Side-chain edits in a nanobody against a VRR-NUC domain-containing protein

The target was a VRR-NUC domain-containing protein from Phascolarctobacterium faecium.

Target sequence: MERTEKDVERYLCKRVKELGGKAYKFVSPGNAGVPDRVIIIPVQTDLGIGLTYFAEVKKPGELPRPLQKVVMRQMAHKGANVFTVATYEDVDDACEDMKKDRRDIEVAVRYAEKRGVL

Starting nanobody, numbered sequentially along the chain: QVQLQESGGGLVQAGGSLRLSCAASERLDDFSAVGWFRQAPGREREFLAQIRILKNRTYYAESVKDRTTISRDNAKNTVYLEMNNLNADDTGIYFCAAKDFPIFRSRNRYDYWGQGTQVTVSS

Co-folded model of the target and the binder:
Amino acid sequence: MERTEKDVERYLCKRVKELGGKAYKFVSPGNAGVPDRVIIIPVQTDLGIGLTYFAEVKKPGELPRPLQKVVMRQMAHKGANVFTVATYEDVDDACEDMKKDRRDIEVAVRYAEKRGVL
Amino acid sequence: QVQLQESGGGLVQAGGSLRLSCAASERLDDFSAVGWFRQAPGREREFLAQIRILKNRTYYAESVKDRTTISRDNAKNTVYLEMNNLNADDTGIYFCAAKDFPIFRSRNRYDYWGQGTQVTVSS
């Protein structure tokens, strides 16, 4: 039985929830090509900082359309965290990267607090 | 058409170092990541290192992380691999590869591959 885009989407939402985050449907009317999910991952610091990601979900074997690639590249160049997932492995890899990003921010904030910069 | 060209291969003495270059036909910022792989005769292609271009983040295979450095020079559209303390097991063809946007989709694959450059380690 072939996995669908909806199967990948459900798995993404499940794994994000396991990280303590939430994946929301994202719609930007009038802006074709934006990713269809926004993900919020909490970061455990006193600064009230969270990590935000934009995710495009595809079924296995599909690639983002040319316009989607252009828009996501532009978003990334402006500092947004963007990615695409098409398999459960993609989702697992994305979640490991999000965990690493969170750890890196927590370490950086703790270091800055210790030095009295924050 | 994206092209990646490796250079810097050849014969190296055991205990020596290699320094490989991967020149891209497009700006490095057009890729989400660039990585290095190698393939020894009769073995599967092995991941060595990756650099995420926009975040300037590096990742290394555990087996080589102590003696390997990946870096980049955006002005030259080039990514480098340095590896020290070579031995005979390091002999093989070294490949540069790049991931298109978006990030993560191609974690288990790369979209563009170079032709490879031969590195031979002699005792």

All structures and binding outcomes described here were computational predictions, and none was measured.

Mutant 1. The starting nanobody, the initial baseline, received glutamate in place of Arg57 in CDR2 and lysine in place of Phe104 in CDR3. Arg57 had formed salt bridges with target Asp101 and Asp104, while lying near the like-charged Lys100. Phe104 had packed against target Phe83 and Ala94. The pair was predicted to be deleterious and was dropped. No reliable binding arrangement emerged, but glutamate facing aspartates and lysine entering a nonpolar site were both plausible causes.

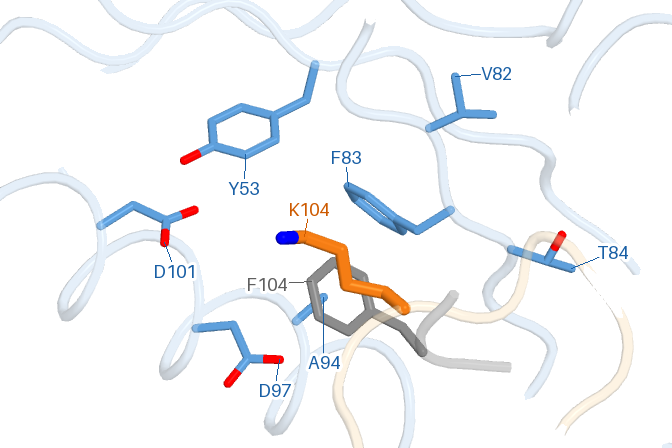
Lysine in place of Phe104 near target Phe83, Ala94 and Asp97, with the old side chain gray, the new one orange and target residues blue. In every panel, a dashed line is a polar contact in that particular model; a bond that most other predictions lack is treated as absent in the text.

Mutant 2. Glycine was put in place of Asp100 and leucine in place of Phe104, both in CDR3. Asp100 had paired with target Lys69, and Phe104 had rested on target Phe83 and Ala94. This mutant ranked lower than the baseline and was discarded. Its placement on the target was too uncertain to assign contacts. Glycine would forfeit the salt bridge and might loosen the loop, although a poor fit of leucine could not be excluded.

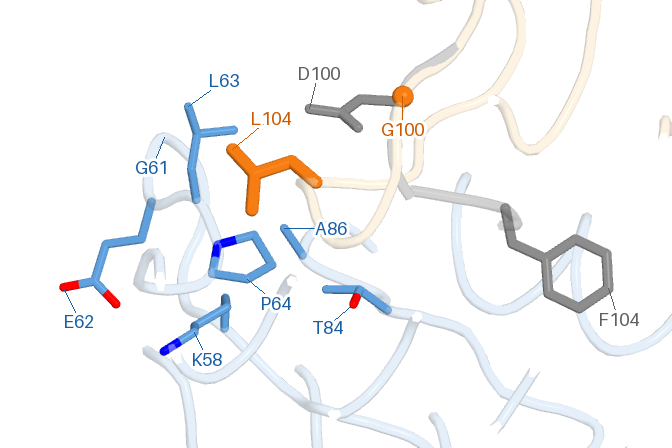
Leucine in place of Phe104 and glycine in place of Asp100, laid onto the earlier pose, with target Leu63, Pro64 and Thr84.

Mutant 3. The edits were glutamate in place of Asp100, the partner of target Lys69, and tryptophan in place of Phe101, which had lain against Arg73 and Ala76 on the same target helix. Together they were predicted to be neutral, and the baseline stood. Glu100 preserved the salt bridge, while Trp101 kept the old packing and reached target Met72. Retaining an acid and an aromatic ring probably preserved the essential chemistry, with the added packing perhaps offset by contacts lost in CDR1 and CDR2.

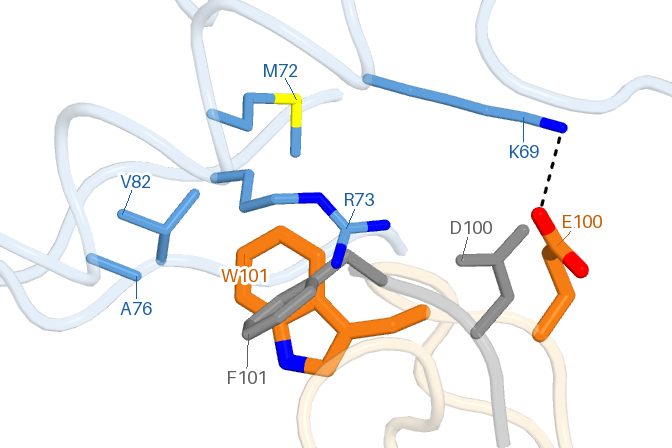
Tryptophan in place of Phe101 and glutamate in place of Asp100, beside target Lys69, Met72, Arg73 and Ala76.

Mutant 4. CDR3 received isoleucine in place of Phe104, at target Phe83 and Ala94, and glycine in place of Ser106, which had no consistent contact. The mutant ranked level with the baseline and was not kept. Ile104 packed against the same residues and made a main-chain hydrogen bond with target Thr84, while Gly106 only grazed the target's acidic helix. Binder Arg107 lost its salt bridges to target Asp93 and Asp97. The site at Phe83 apparently accepted a branched aliphatic group as well as a ring.

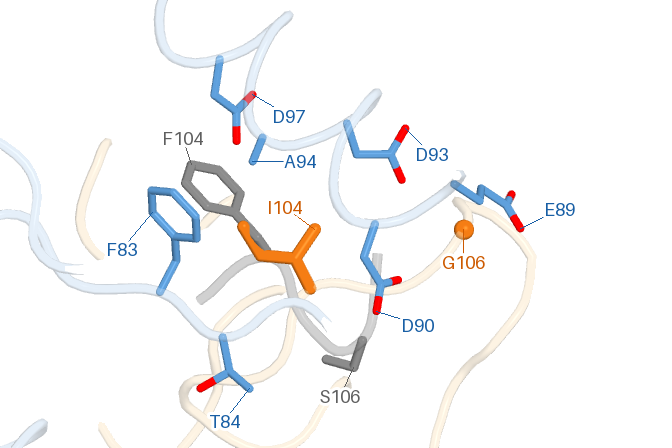
Isoleucine in place of Phe104 and glycine in place of Ser106, near target Phe83, Thr84, Asp93 and Ala94.

Mutant 5. Glycine was introduced in place of Asp29 in CDR1, and tyrosine in place of Phe101. The old residues had touched target His77 and target Arg73 and Ala76, respectively. These edits were predicted to be harmless but gave no advantage, so neither was retained. Gly29 hydrogen-bonded to His77 through its backbone, and Tyr101 packed as phenylalanine had. The acid of binder Asp29 therefore seemed dispensable, and the extra hydroxyl on the ring was tolerated.

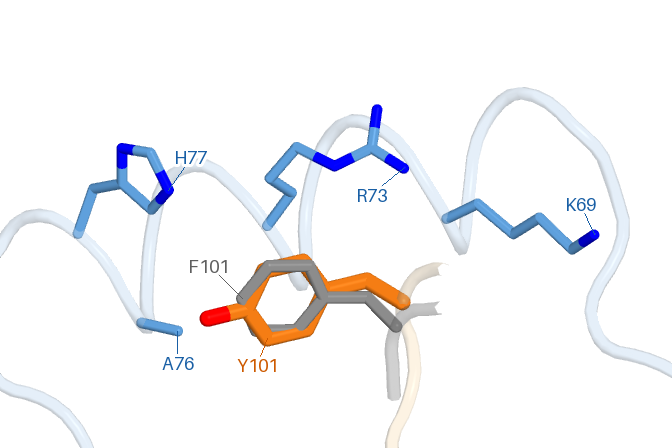
Tyrosine in place of Phe101, beside target Arg73, Ala76 and His77.

Mutant 6. This mutant carried lysine in place of Thr58, a CDR2 residue with no lasting contact, and valine in place of Pro102, which had packed on target Met72 from CDR3. The predicted effect was neutral, leaving the baseline unchanged. Lys58 also found no partner. Val102 lay against target Pro64, Lys69 and Met72, with a backbone hydrogen bond to Thr84. A compact nonpolar side chain probably served here with or without the proline ring.

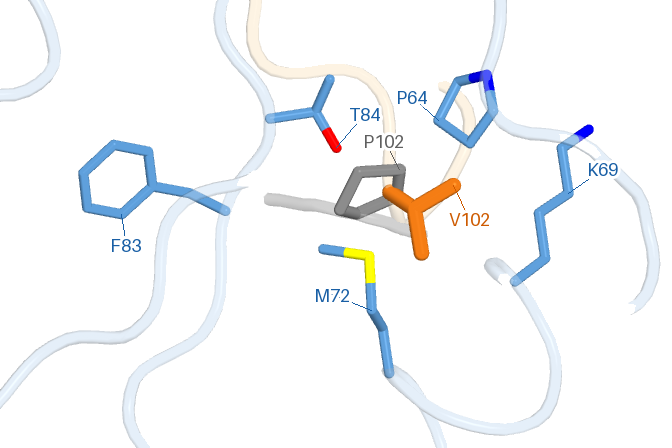
Valine in place of Pro102, among target Pro64, Lys69, Met72 and Thr84.

Mutant 7. Arginine went in place of Ile103, and histidine in place of Arg105. In the baseline these CDR3 residues had brushed target Thr84 and packed on target Leu63, respectively. The ranking was essentially unchanged, and the edits were set aside. Arg103 took over the contact with Leu63, while His105 had no stable partner. One arginine may simply have substituted for the other.

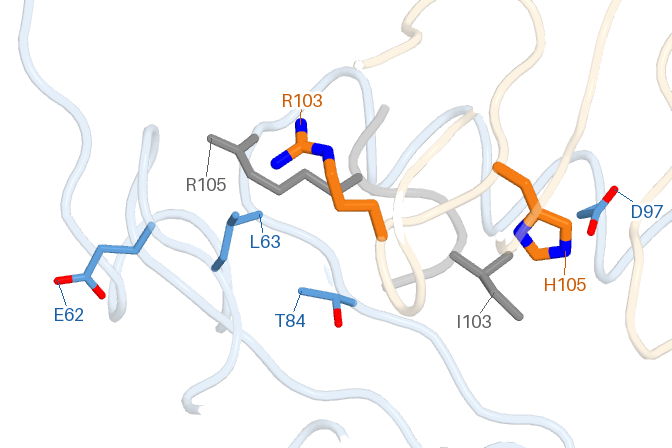
Histidine in place of Arg105 and arginine in place of Ile103, with the old binder laid onto the new pose, near target Leu63 and Thr84.

Mutant 8. Isoleucine was put in place of both Lys99, which had no regular target contact at the start of CDR3, and Phe104, which had packed on target Phe83 and Ala94. The combination was predicted to be beneficial and became the baseline. Ile104 kept those contacts and added target Asp93 and Asp97, and binder Phe101 extended to target Met72 and Val82. Ile99 made no direct contact. Since Ile104 had brought no gain alongside Gly106 in mutant 4, Ile99 may have helped by shaping the loop, although neither edit was tested alone.

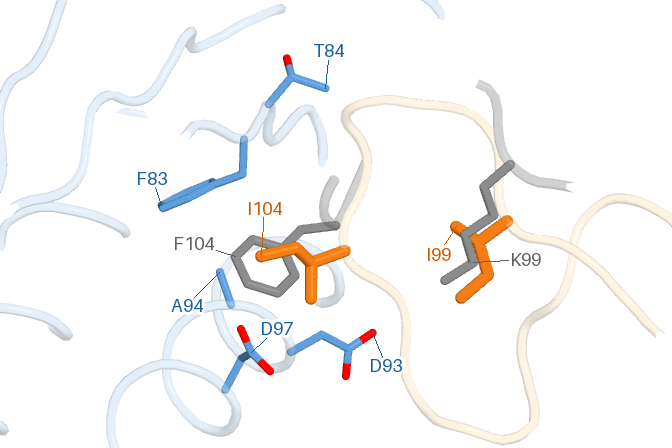
Isoleucine in place of Phe104 and of Lys99, with target Phe83, Asp93, Ala94 and Asp97.

Mutant 9. The edits were arginine in place of Ile104, seated between target Phe83 and the acidic helix, and threonine in place of Arg105, which in the new baseline formed a salt bridge with target Asp90. The mutant ranked lower and was not carried forward. Arg104 still packed on Phe83 and Ala94 and gained a salt bridge to target Asp97, while Thr105 made only a hydrogen bond to Asp90. The new ion pair may not have repaid the cost of placing a charge in a partly nonpolar site, or the loss of the old pair.

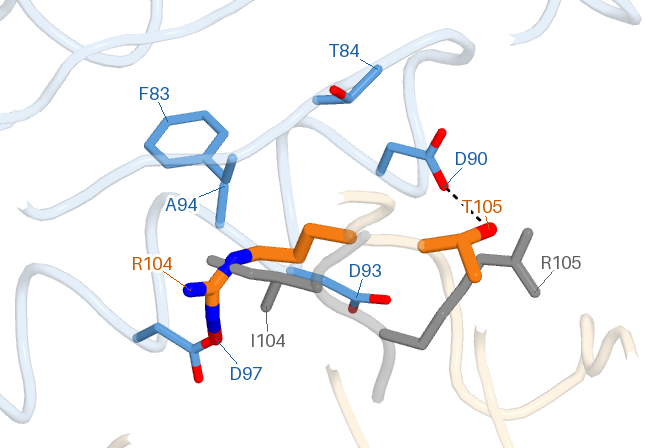
Arginine in place of Ile104 and threonine in place of Arg105, near target Phe83, Asp90, Ala94 and Asp97.

Mutant 10. Tryptophan was put in place of Asp29, which had hydrogen-bonded to target His77 and, through its backbone, to Arg73. Tyrosine was put in place of Arg109 in CDR3, which in this baseline formed salt bridges with target Glu89, Asp90 and Asp93. The pair was predicted to be harmful and was dropped. Trp29 scarcely reached His77, and Tyr109 lay against target Leu63 instead of the acids. Lost charge complementarity was a likely cause, possibly compounded by the missing CDR1 hydrogen bonds.

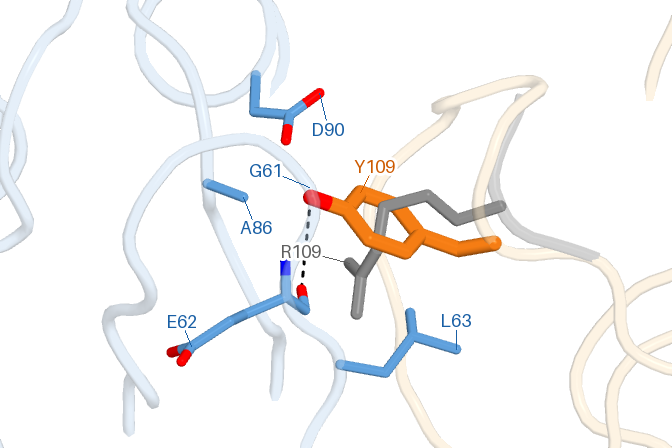
Tyrosine in place of Arg109, with the old binder laid onto the new pose, near target Leu63 and Asp90.

Mutant 11. Asparagine was introduced in place of both Pro102 and Arg109. The proline had packed on target Pro64, Met72 and Thr84, and the arginine had engaged the target's acidic cluster around Asp90. The prediction was deleterious, and the baseline stayed. Asn102 kept a main-chain hydrogen bond with Thr84 and touched target Met72 and Val82, but lost Pro64. Asn109 had no persistent contact. A short neutral amide probably could not replace arginine's reach and charge, and may also have suited the nonpolar site less well than proline.

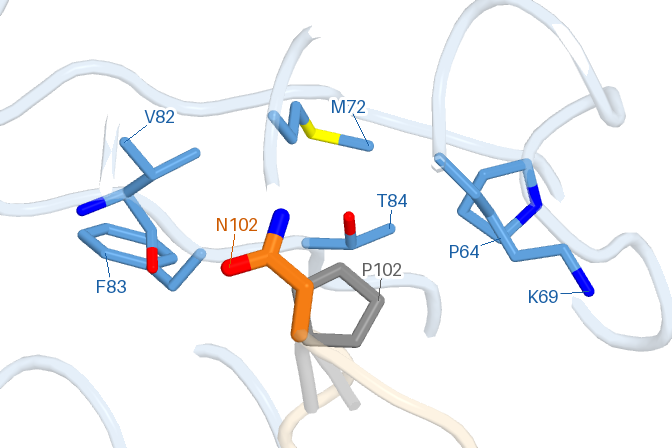
Asparagine in place of Pro102, among target Pro64, Met72, Val82 and Thr84.

Mutant 12. This mutant had glycine in place of Arg52, the CDR2 partner of target Asp97, and leucine in place of Arg109, the partner of target Glu89, Asp90 and Asp93. It ranked below the baseline and was discarded. The nanobody shifted on the target, Gly52 made no contact, and Leu109 settled against target Leu63, Thr84 and Ala86. Binder Arg57 picked up Asp97, but this and the new packing apparently did not compensate for removing positive charge opposite an acidic helix.

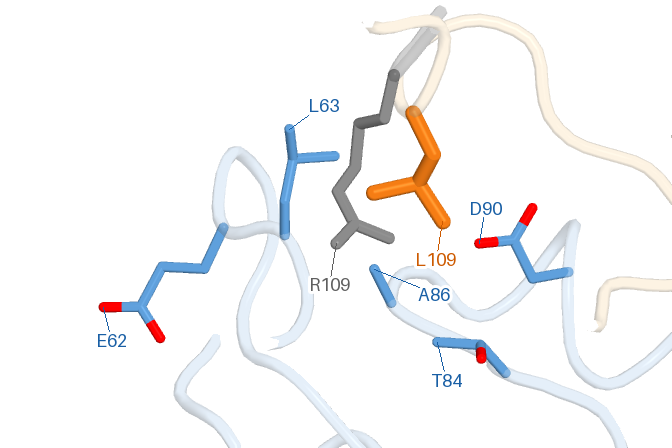
Leucine in place of Arg109, with the old binder laid onto the new pose, near target Leu63, Thr84, Ala86 and Asp90.

Mutant 13. Phenylalanine returned in place of Ile104, at target Phe83 and Ala94, together with glycine in place of Ser106, whose backbone had hydrogen-bonded to target Asp93. The edits were predicted to be neutral and were not adopted. Phe104 reproduced the packing of isoleucine and added a main-chain hydrogen bond with target Thr84. Gly106 bonded through its backbone to target Asp90 and Asp93. Phenylalanine and isoleucine again appeared interchangeable, which strengthened the inference that binder Ile99 had contributed in mutant 8.

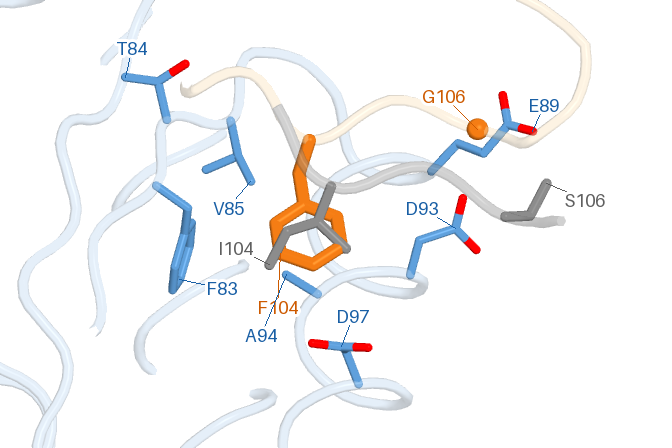
Phenylalanine in place of Ile104 and glycine in place of Ser106, near target Phe83, Thr84, Asp93 and Ala94.

Mutant 14. Glutamate went in place of Asp29, which had hydrogen-bonded to target Arg73 and His77, and valine in place of Phe101, which had spanned target Met72, Arg73 and Val82. The changes were predicted to be harmful, and neither was kept. Glu29 made only a glancing contact with His77, and Val101 retained only Arg73. Valine was probably too small to cover a surface on which tyrosine and tryptophan had been tolerated, though the longer acid in CDR1 may have shared the cost.

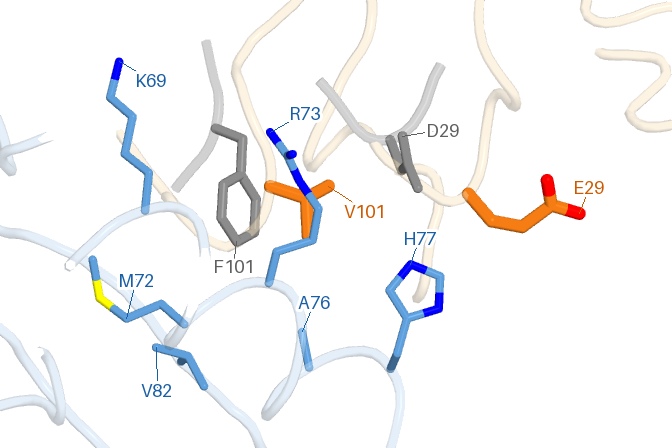
Valine in place of Phe101 and glutamate in place of Asp29, with target Met72, Arg73, His77 and Val82.

Mutant 15. The edits were serine in place of Asp29, at target Arg73 and His77, and leucine in place of Ser106, which had met target Asp93 only through its backbone. This mutant ranked far higher and became the baseline. Ser29 kept the backbone hydrogen bond to Arg73, though not the bond to His77. Leu106 kept its backbone bond and added packing against target Asp93 and Glu96, while binder Arg107 gained a salt bridge to Glu96. Leucine plausibly covered the aliphatic portions of these acids, which serine and glycine could not do, but its share of the gain was not separated from that of Ser29.

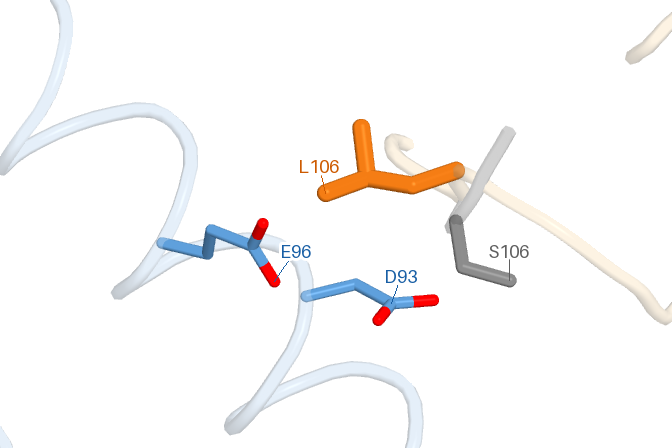
Leucine in place of Ser106, beside target Asp93 and Glu96.

Mutant 16. CDR2 received glycine in place of Asn56, which had no sustained contact, and serine in place of Arg57. The arginine had formed salt bridges with target Asp97, Asp101 and Asp104 while pressing against the positively charged Lys100. The pair was predicted to be helpful and was retained. Gly56 made no contact, Ser57 only skimmed the target, and binder Tyr59 gained packing on Asp97. The contacts did not readily explain a gain after losing salt bridges. Relief of repulsion from Lys100 or an easier turn at glycine may have contributed, and serine, unlike the glutamate of mutant 1, brought no negative charge to the aspartates.

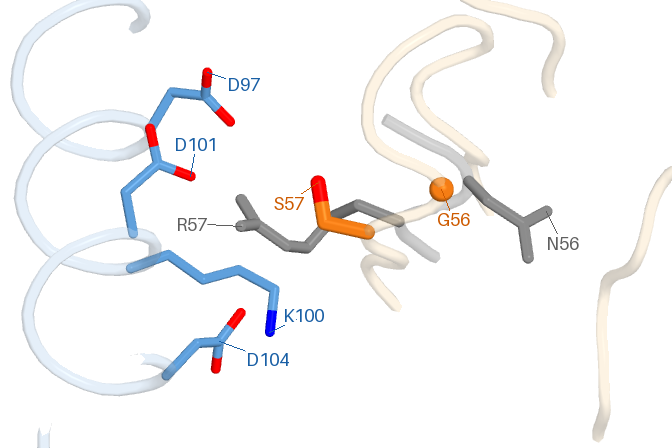
Serine in place of Arg57 and glycine in place of Asn56, near target Asp97, Lys100, Asp101 and Asp104.

Mutant 16 was the best design overall, ranking far above the start with a confidently predicted interface. It carried Ser29, Gly56, Ser57, Ile99, Ile104 and Leu106.

Final nanobody: QVQLQESGGGLVQAGGSLRLSCAASERLSDFSAVGWFRQAPGREREFLAQIRILKGSTYYAESVKDRTTISRDNAKNTVYLEMNNLNADDTGIYFCAAIDFPIIRLRNRYDYWGQGTQVTVSS

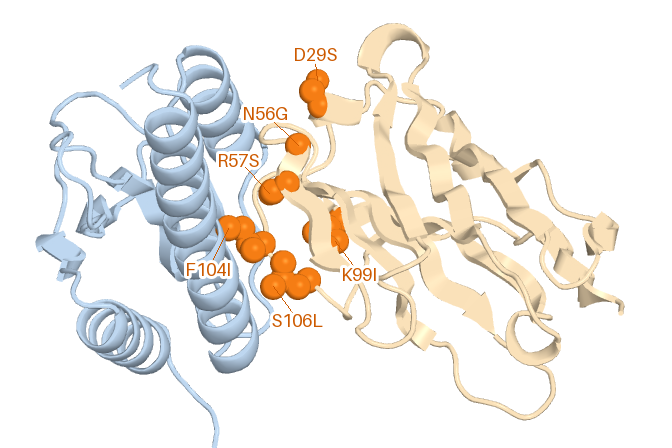
The final complex, with the target pale blue, the binder pale orange and the side chains that differ from the start shown as orange spheres.

The predictions favored a nonpolar CDR3 core, with the caution that every edit was tested in a pair. This meant an aromatic ring at binder position 101 against target Met72, Arg73, Ala76 and Val82, proline or valine at 102 beside the target's Thr84 strand, and isoleucine or phenylalanine at 104 against target Phe83 and Ala94. Leucine at binder position 106, covering target Asp93 and Glu96, and serine at 29 together gave the largest predicted gain. Isoleucine at 99 may have supported the loop indirectly.

Around that core, the predictions favored complementary charges. Binder Arg109 faced target Glu89, Asp90 and Asp93, and every mutant that replaced it ranked lower. Binder Arg52, Lys55, Arg105 and Arg107 met acids along the same helix, while binder Asp30 and Asp100 paired with target Arg73 and Lys69. Near target Lys100, however, a small neutral residue at binder position 57, with glycine at 56, was preferred to arginine. The binder changes to avoid, judging from the lower-ranking pairs, were a positive charge or leucine at 104, valine at 101, asparagine at 102, glycine at 52 or 100, glutamate at 57, and large side chains at 29.